Designing a minibinder against a Paenibacillus DUF6794 domain-containing protein

Target sequence: MRLRIDSLGGLIDYIIQNELTEKDKEFIVSIKESELIKLHFGLALYIRNNFELTDITKVPNLLKQYYDYKGIEKNSIGELFLHVDDISYDISIIIWERLRQLKA

Starting binder sequence: SRPERELREALREARRRLRAVGISPAEARAIVRRRARLRRAYRRALRRGEPETPDAPVPGGRLQELADAMAAYLLAYMLAEDHGLEGLLEEED

The site on this Paenibacillus protein was mostly helical. It included the hydrophobic target residues Phe27, Ile37, Phe41, Leu45 and Tyr46, along with polar ones such as Asp24, His40, Arg48 and Asp85. The 93-residue binder met it mainly through helices 2 and 3. All structures and outcomes described here were computed, not measured. Every mutant was made from the best design so far and compared with it, and all substitutions were in the binder.

1. The first mutant was Glu50Arg + Leu66Ser + Leu74Tyr. Loop residue Glu50 had grazed target Ser34 and Glu35. In helix 3, Leu66 had rested against target Gly42, Leu45 and Tyr46, and Leu74 against target Phe41. The combination likely disfavored complex formation strongly and was dropped. No reliable pose emerged. Putting a small polar serine on a hydrophobic patch was a plausible cause, though the three effects could not be separated.

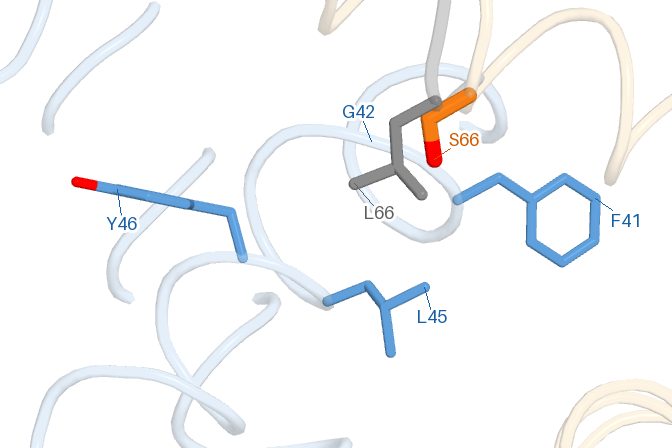
Leu66Ser beside target Phe41, Gly42, Leu45 and Tyr46, with the old side chain gray, the new one orange and target residues blue. Here and below, any dashes link polar atoms that lie close in one sampled model; the description keeps to bonds found in a majority of the models.

2. Ala71Val changed a helix 3 residue that had only just reached target Phe41. As a result, much predicted affinity was gained, and this became the best design so far. Val71 lay against target Lys38 and Phe41, and binder Ile31 and Val32 now met Phe41 too, although binder Glu27 lost its hydrogen bond to target Asn49. The added methyl groups probably filled space beside the aromatic ring and helped both helices close around it.

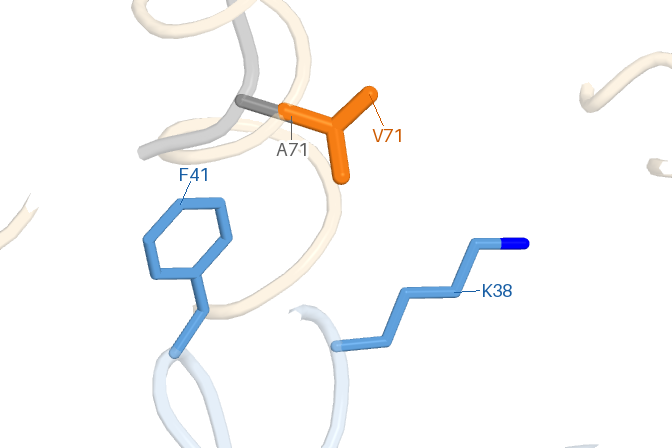
Ala71Val with target Lys38 and Phe41.

3. Glu52Pro + Gly60Glu + His83Tyr altered two loop positions and one in helix 3, none in steady contact with the target. The predicted effect on binding was detrimental, and the mutant was set aside. Pro52 touched target Glu35, Glu60 brushed target Lys23, and Tyr83 found no partner. These contacts did not explain the loss, though replacing glycine and introducing proline can both restrict a loop.

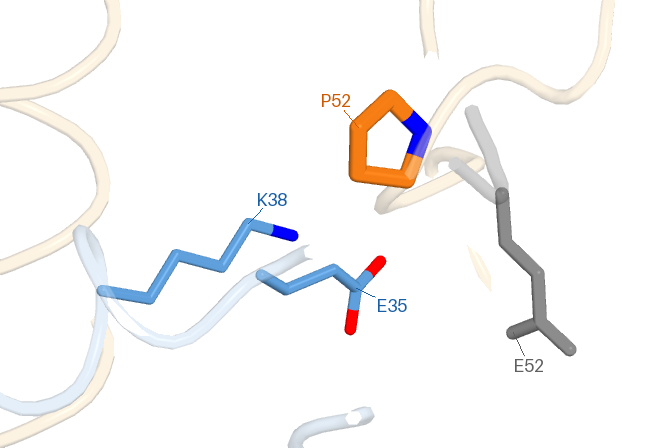
Glu52Pro near target Glu35 and Lys38, with the old binder laid onto the new pose.

4. Ile31Tyr replaced a helix 2 residue that had lain against target His40, Phe41 and Leu45, with a backbone hydrogen bond to His40. It likely disfavored complex formation by a wide margin and was not kept. Tyr31 bonded to the backbone of target His40 and contacted Phe41, Leu45 and Asp85. However, binder Val32 lost target Phe41, and binder Arg35 lost its contacts with target His40 and the Asp85 backbone. The ring may have competed for room with the long arginine one turn away.

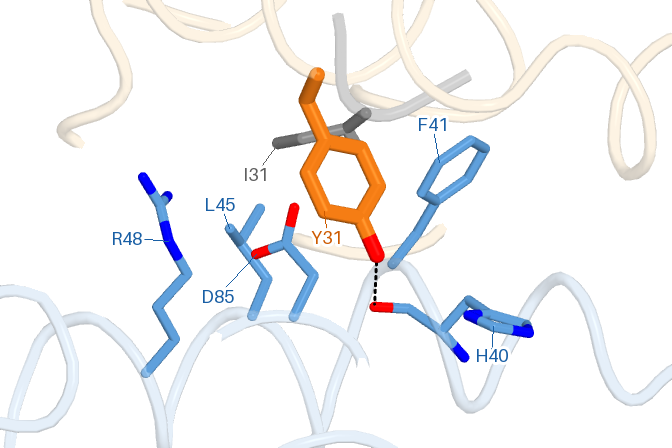
Ile31Tyr among target His40, Phe41, Leu45, Arg48 and Asp85.

5. Leu38Tyr + Tyr42Asn lay further along helix 2. Leu38 had touched target Leu36, Ile37 and Tyr89, and Tyr42 had covered target Glu35, Ile37 and Lys38. Modelled affinity was lost, so neither substitution was retained. The pose shifted: Tyr38 moved to target His83 and Asp86, hydrogen bonding to the latter, while Asn42 had no lasting contact. Binder Glu27 also lost its salt bridge to target Arg48. Uncovering target Ile37 probably cost more than the new polar contacts returned.

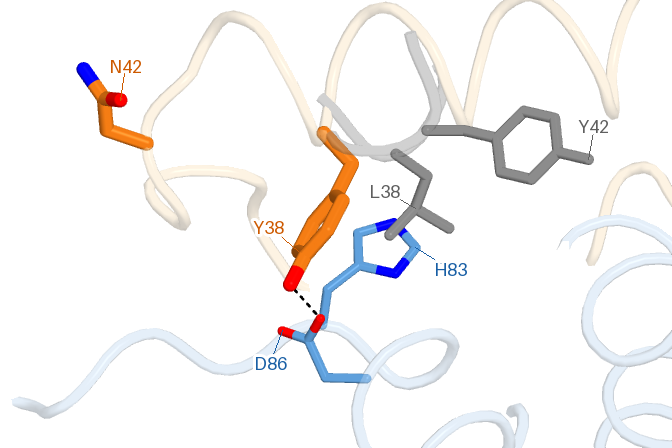
Leu38Tyr + Tyr42Asn with target His83 and Asp86, the old binder laid onto the new pose.

6. Pro54Phe changed a loop residue with no steady target contact. Its computed effect on binding was about neutral, and the best design so far stood. Phe54 also stayed clear of the target, although binder Glu50 gained a hydrogen bond to target Ser34. A hydrophobic ring presumably offered little with no surface to cover.

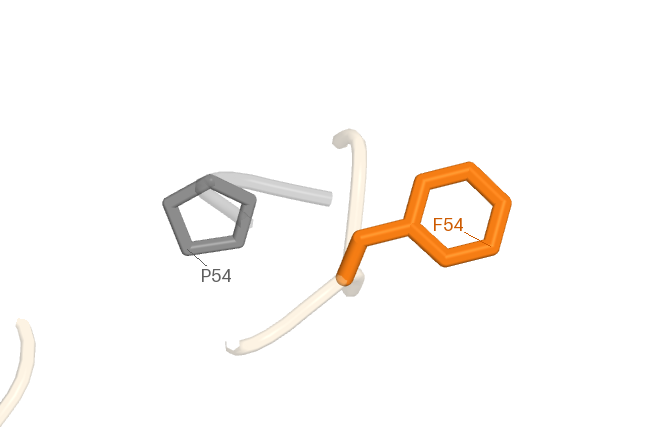
Pro54Phe, with the old binder laid onto the new pose and no target residue close enough to be drawn.

7. Ile31Tyr + Pro54Phe + Gln64Glu combined two earlier substitutions with one in helix 3. Ile31 had contacted target His40, Phe41 and Leu45, Pro54 had no partner, and Gln64 had leaned on target Phe27. The set likely disfavored complex formation heavily and was discarded. Glu64 still met Phe27, Phe54 remained free, and Tyr31 sat as in mutant 4, with binder Arg35 again losing target His40. Ile31Tyr alone had been similarly costly, making it the likeliest cause.

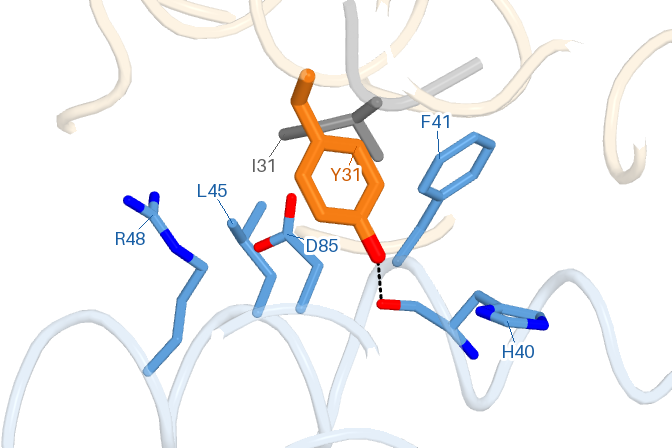
Ile31Tyr with target His40, Phe41, Leu45, Arg48 and Asp85.

8. Ile31Tyr + Arg35Ser changed adjacent turns of helix 2. Ile31 had the contacts just described. Arg35 had lain against target His40 and Tyr89, bonded to the Asp85 backbone and formed a salt bridge with Asp86. With this pair, predicted affinity was gained, giving a new best design so far. Ser35 hardly reached the target. Tyr31 hydrogen bonded to target His40 and the backbones of His40 and Leu45, and fitted against Phe41, Arg48 and Asp85. Binder Glu27 regained its bond to target Asn49. Only Arg35Ser distinguished this mutant from mutant 4, suggesting that the shorter side chain let the ring settle.

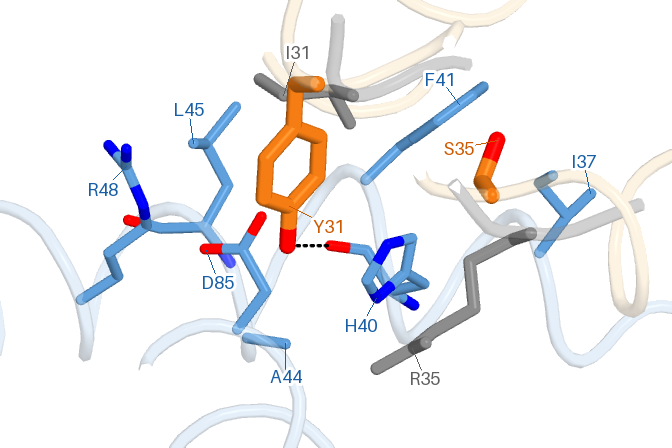
Ile31Tyr + Arg35Ser amid target Ile37, His40, Phe41, Ala44, Leu45, Arg48 and Asp85.

9. Gly60Glu + Gly61Ser added side chains to the loop before helix 3. Both glycines had skimmed target Lys23, and Gly61 also Asp24. The predicted effect on binding was essentially neutral, and the glycines stayed. Glu60 formed a salt bridge with target Lys23, and Ser61 a hydrogen bond with target Asp24. Such pairs at the edge of a site compete with water, which may explain why they added so little.

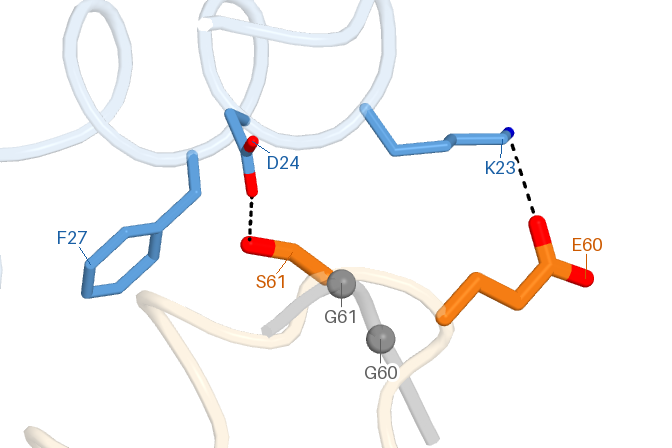
Gly60Glu + Gly61Ser near target Lys23, Asp24 and Phe27.

10. Tyr31Ile + Ala36Gly removed the tyrosine that bonded to target His40 and Leu45, along with a helix 2 alanine that had no target partner. The pair likely left complex formation almost unaffected and was not adopted. Ile31 kept only target Phe41 and Leu45, and Gly36 made no contact. Tyrosine's hydrogen bonds thus seemed dispensable, hinting that the gain in mutant 8 owed more to removing Arg35.

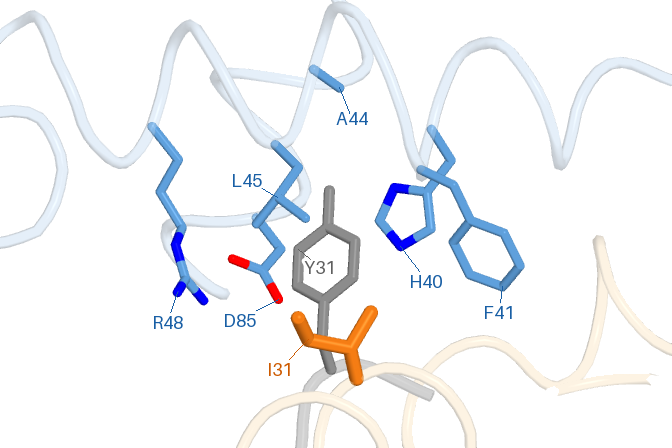
Tyr31Ile with target His40, Phe41, Ala44, Leu45, Arg48 and Asp85.

11. Leu63Arg + Leu74Val changed two leucines of helix 3. Leu63 had nestled against target Asp24, Leu43 and Tyr46, its backbone bonded to Asp24, while Leu74 had touched target Phe41. A great deal of predicted affinity was lost, and both leucines were kept. The complex could not be modelled with confidence. Arginine probably brought charge into a largely hydrophobic recess, and valine may have been too short, but neither was tested alone.

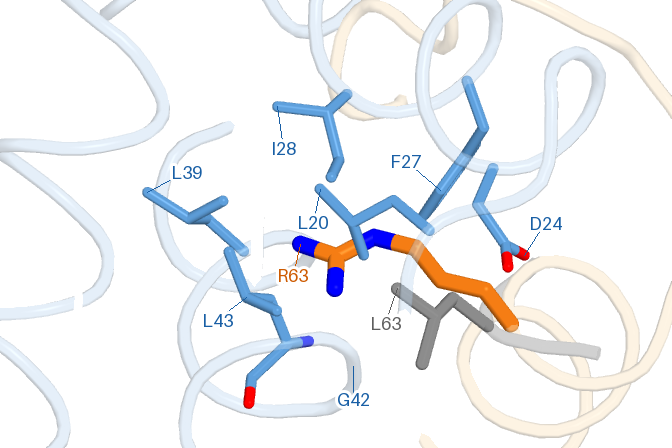
Leu63Arg laid onto the earlier design's pose, among target Leu20, Asp24, Phe27, Ile28, Leu39, Gly42 and Leu43.

12. Arg34Met + Leu66Ala involved both contact helices. Arg34 had formed a salt bridge with target Asp85 and a hydrogen bond with His83, despite the nearby positive charge of Arg48. Leu66 had covered target Gly42, Leu45 and Tyr46. The computed effect on binding was severely detrimental, and the mutant was rejected. No dependable pose was found. As in mutant 1, shortening Leu66 may have left a gap, although losing the salt bridge could have mattered as much.

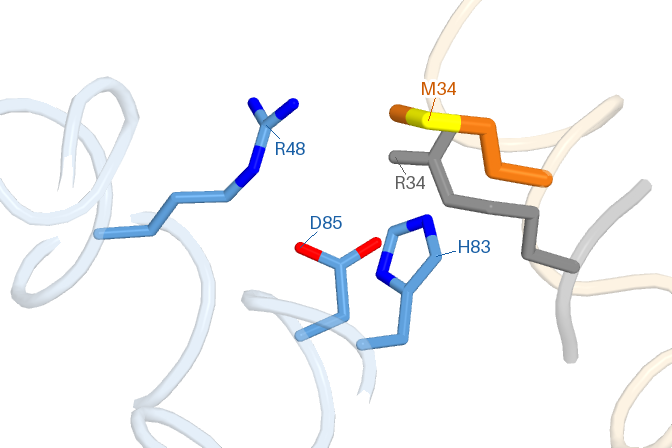
Arg34Met near target Arg48, His83 and Asp85.

13. Tyr31Ile + Ser35Thr revisited helix 2, where Tyr31 had bonded to target His40 and Leu45, and Ser35 had lightly touched target Ile37, His40 and Phe41. The pair likely left complex formation much as it was, so Tyr31 and Ser35 remained. Ile31 met target Phe41 and Leu45, and Thr35 made the same faint contacts as serine. Position 31 apparently accepted either isoleucine or tyrosine when residue 35 was small.

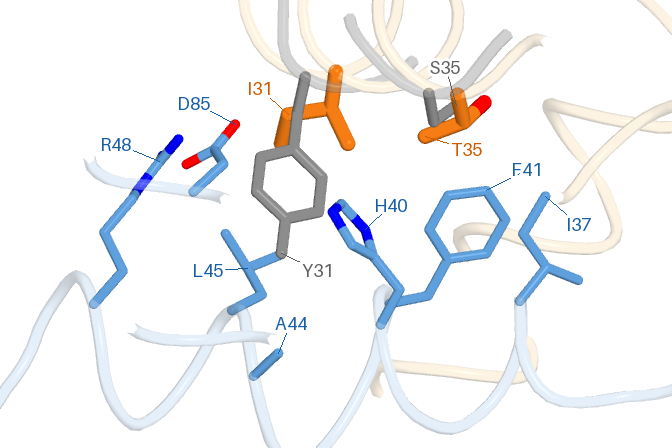
Tyr31Ile + Ser35Thr with target Ile37, His40, Phe41, Ala44, Leu45, Arg48 and Asp85.

14. Glu4Arg + Pro51Ala + Asp55Val changed one position in helix 1 and two in the long loop. Only Pro51 had steadily touched the target, at Glu35. Modelled affinity was gained, and all three were carried forward in the best design so far. Ala51 still met target Glu35, Arg4 and Val55 found no partners, and the backbone of binder Glu50 gained a hydrogen bond to target Ser34. The loop may have relaxed, or the more positive net charge may have helped, but the contacts did not settle which substitution mattered.

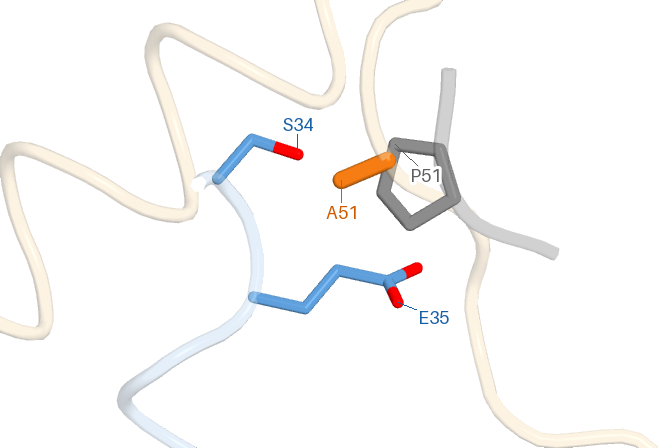
Pro51Ala beside target Ser34 and Glu35.

15. Arg37Ala shortened a helix 2 side chain that had only brushed target Tyr89. The expected effect on binding was close to neutral, and Arg37 was retained. Ala37 made no steady contact, so the arginine's glancing touch had probably contributed little.

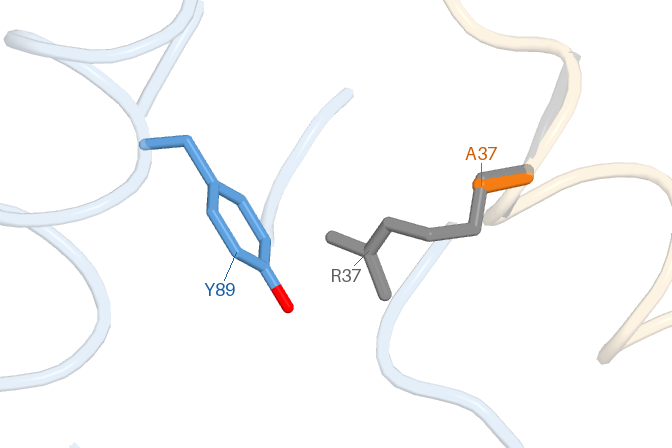
Arg37Ala near target Tyr89.

16. Ile23Thr + Glu52Leu + Arg62Met altered two loop residues and one in helix 3. Ile23 had rested on target Leu45, the Glu52 backbone had bonded to target Glu35 and Lys38, and Arg62 had just reached target Asp24. These substitutions likely disfavored complex formation greatly and were abandoned. No trustworthy pose was obtained. Weaker hydrophobic cover of target Leu45 or a disturbed loop could have been responsible. Mutant 3 had also replaced Glu52 and fared worse, but likewise alongside other changes.

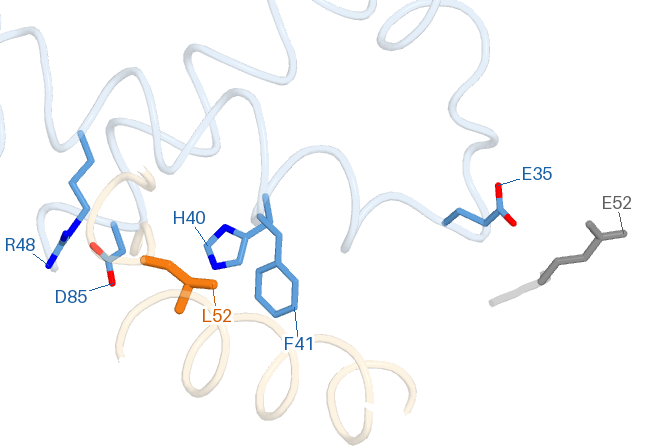
Glu52Leu laid onto the earlier design's pose, with target Glu35, His40, Phe41, Arg48 and Asp85.

17. Ala67Ser added a hydroxyl to a helix 3 residue lying against target Phe27. Predicted affinity was neither appreciably gained nor lost, and the alanine stayed. Ser67 preserved that contact and hydrogen bonded to the backbone of target Lys38. The bond may simply have repaid the cost of taking the hydroxyl out of water.

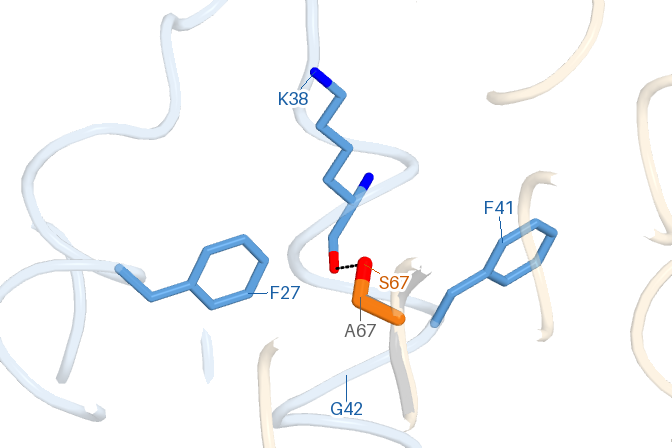
Ala67Ser with target Phe27, Lys38, Phe41 and Gly42.

The best design overall was mutant 14, which carried Glu4Arg + Ile31Tyr + Arg35Ser + Pro51Ala + Asp55Val + Ala71Val. Its interface was confidently modelled, and it was predicted to bind far better than the starting design.

Final binder sequence: SRPRRELREALREARRRLRAVGISPAEARAYVRRSARLRRAYRRALRRGEAETPVAPVPGGRLQELADAMVAYLLAYMLAEDHGLEGLLEEED

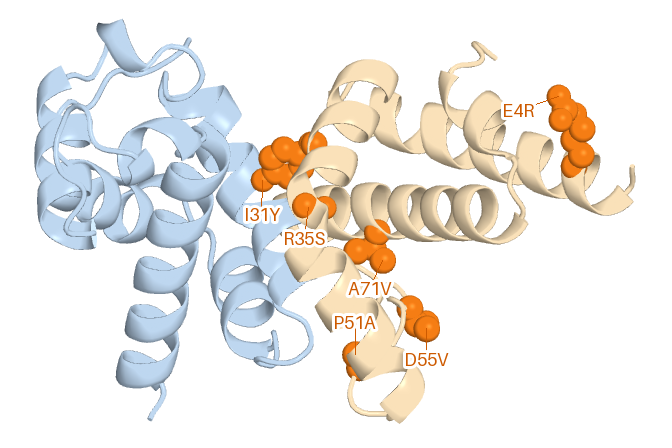
The final complex, with the target pale blue, the binder pale orange and side chains that differ from the start shown as orange spheres.

The predictions favored close hydrophobic packing around target Phe41 and Leu45, supplied by binder Ile23, Tyr31, Val32, Leu66, Met70, Val71 and Leu74. Valine in place of alanine at 71 gave the clearest single gain. Position 31 took tyrosine or isoleucine when 35 was small, and position 67, beside target Phe27, took alanine or serine. Binder Leu63 covered target Leu43 and Tyr46, while binder Leu38 and Tyr42 covered target Ile37. Around this core, the favored design paired binder Glu27 with target Arg48 and binder Arg34 with target Asp85, and its loop backbone at 50 and 52 bonded to target Ser34, Glu35 and Lys38.

The predictions argued against combining Tyr31 with Arg35. They also cautioned against replacing the leucines at 63, 66 and 74, uncovering target Ile37, or changing binder Ile23, Arg34 or Glu52, though that evidence came only from combined substitutions. Extra polar contacts near target Lys23 and Asp24 brought no clear predicted benefit.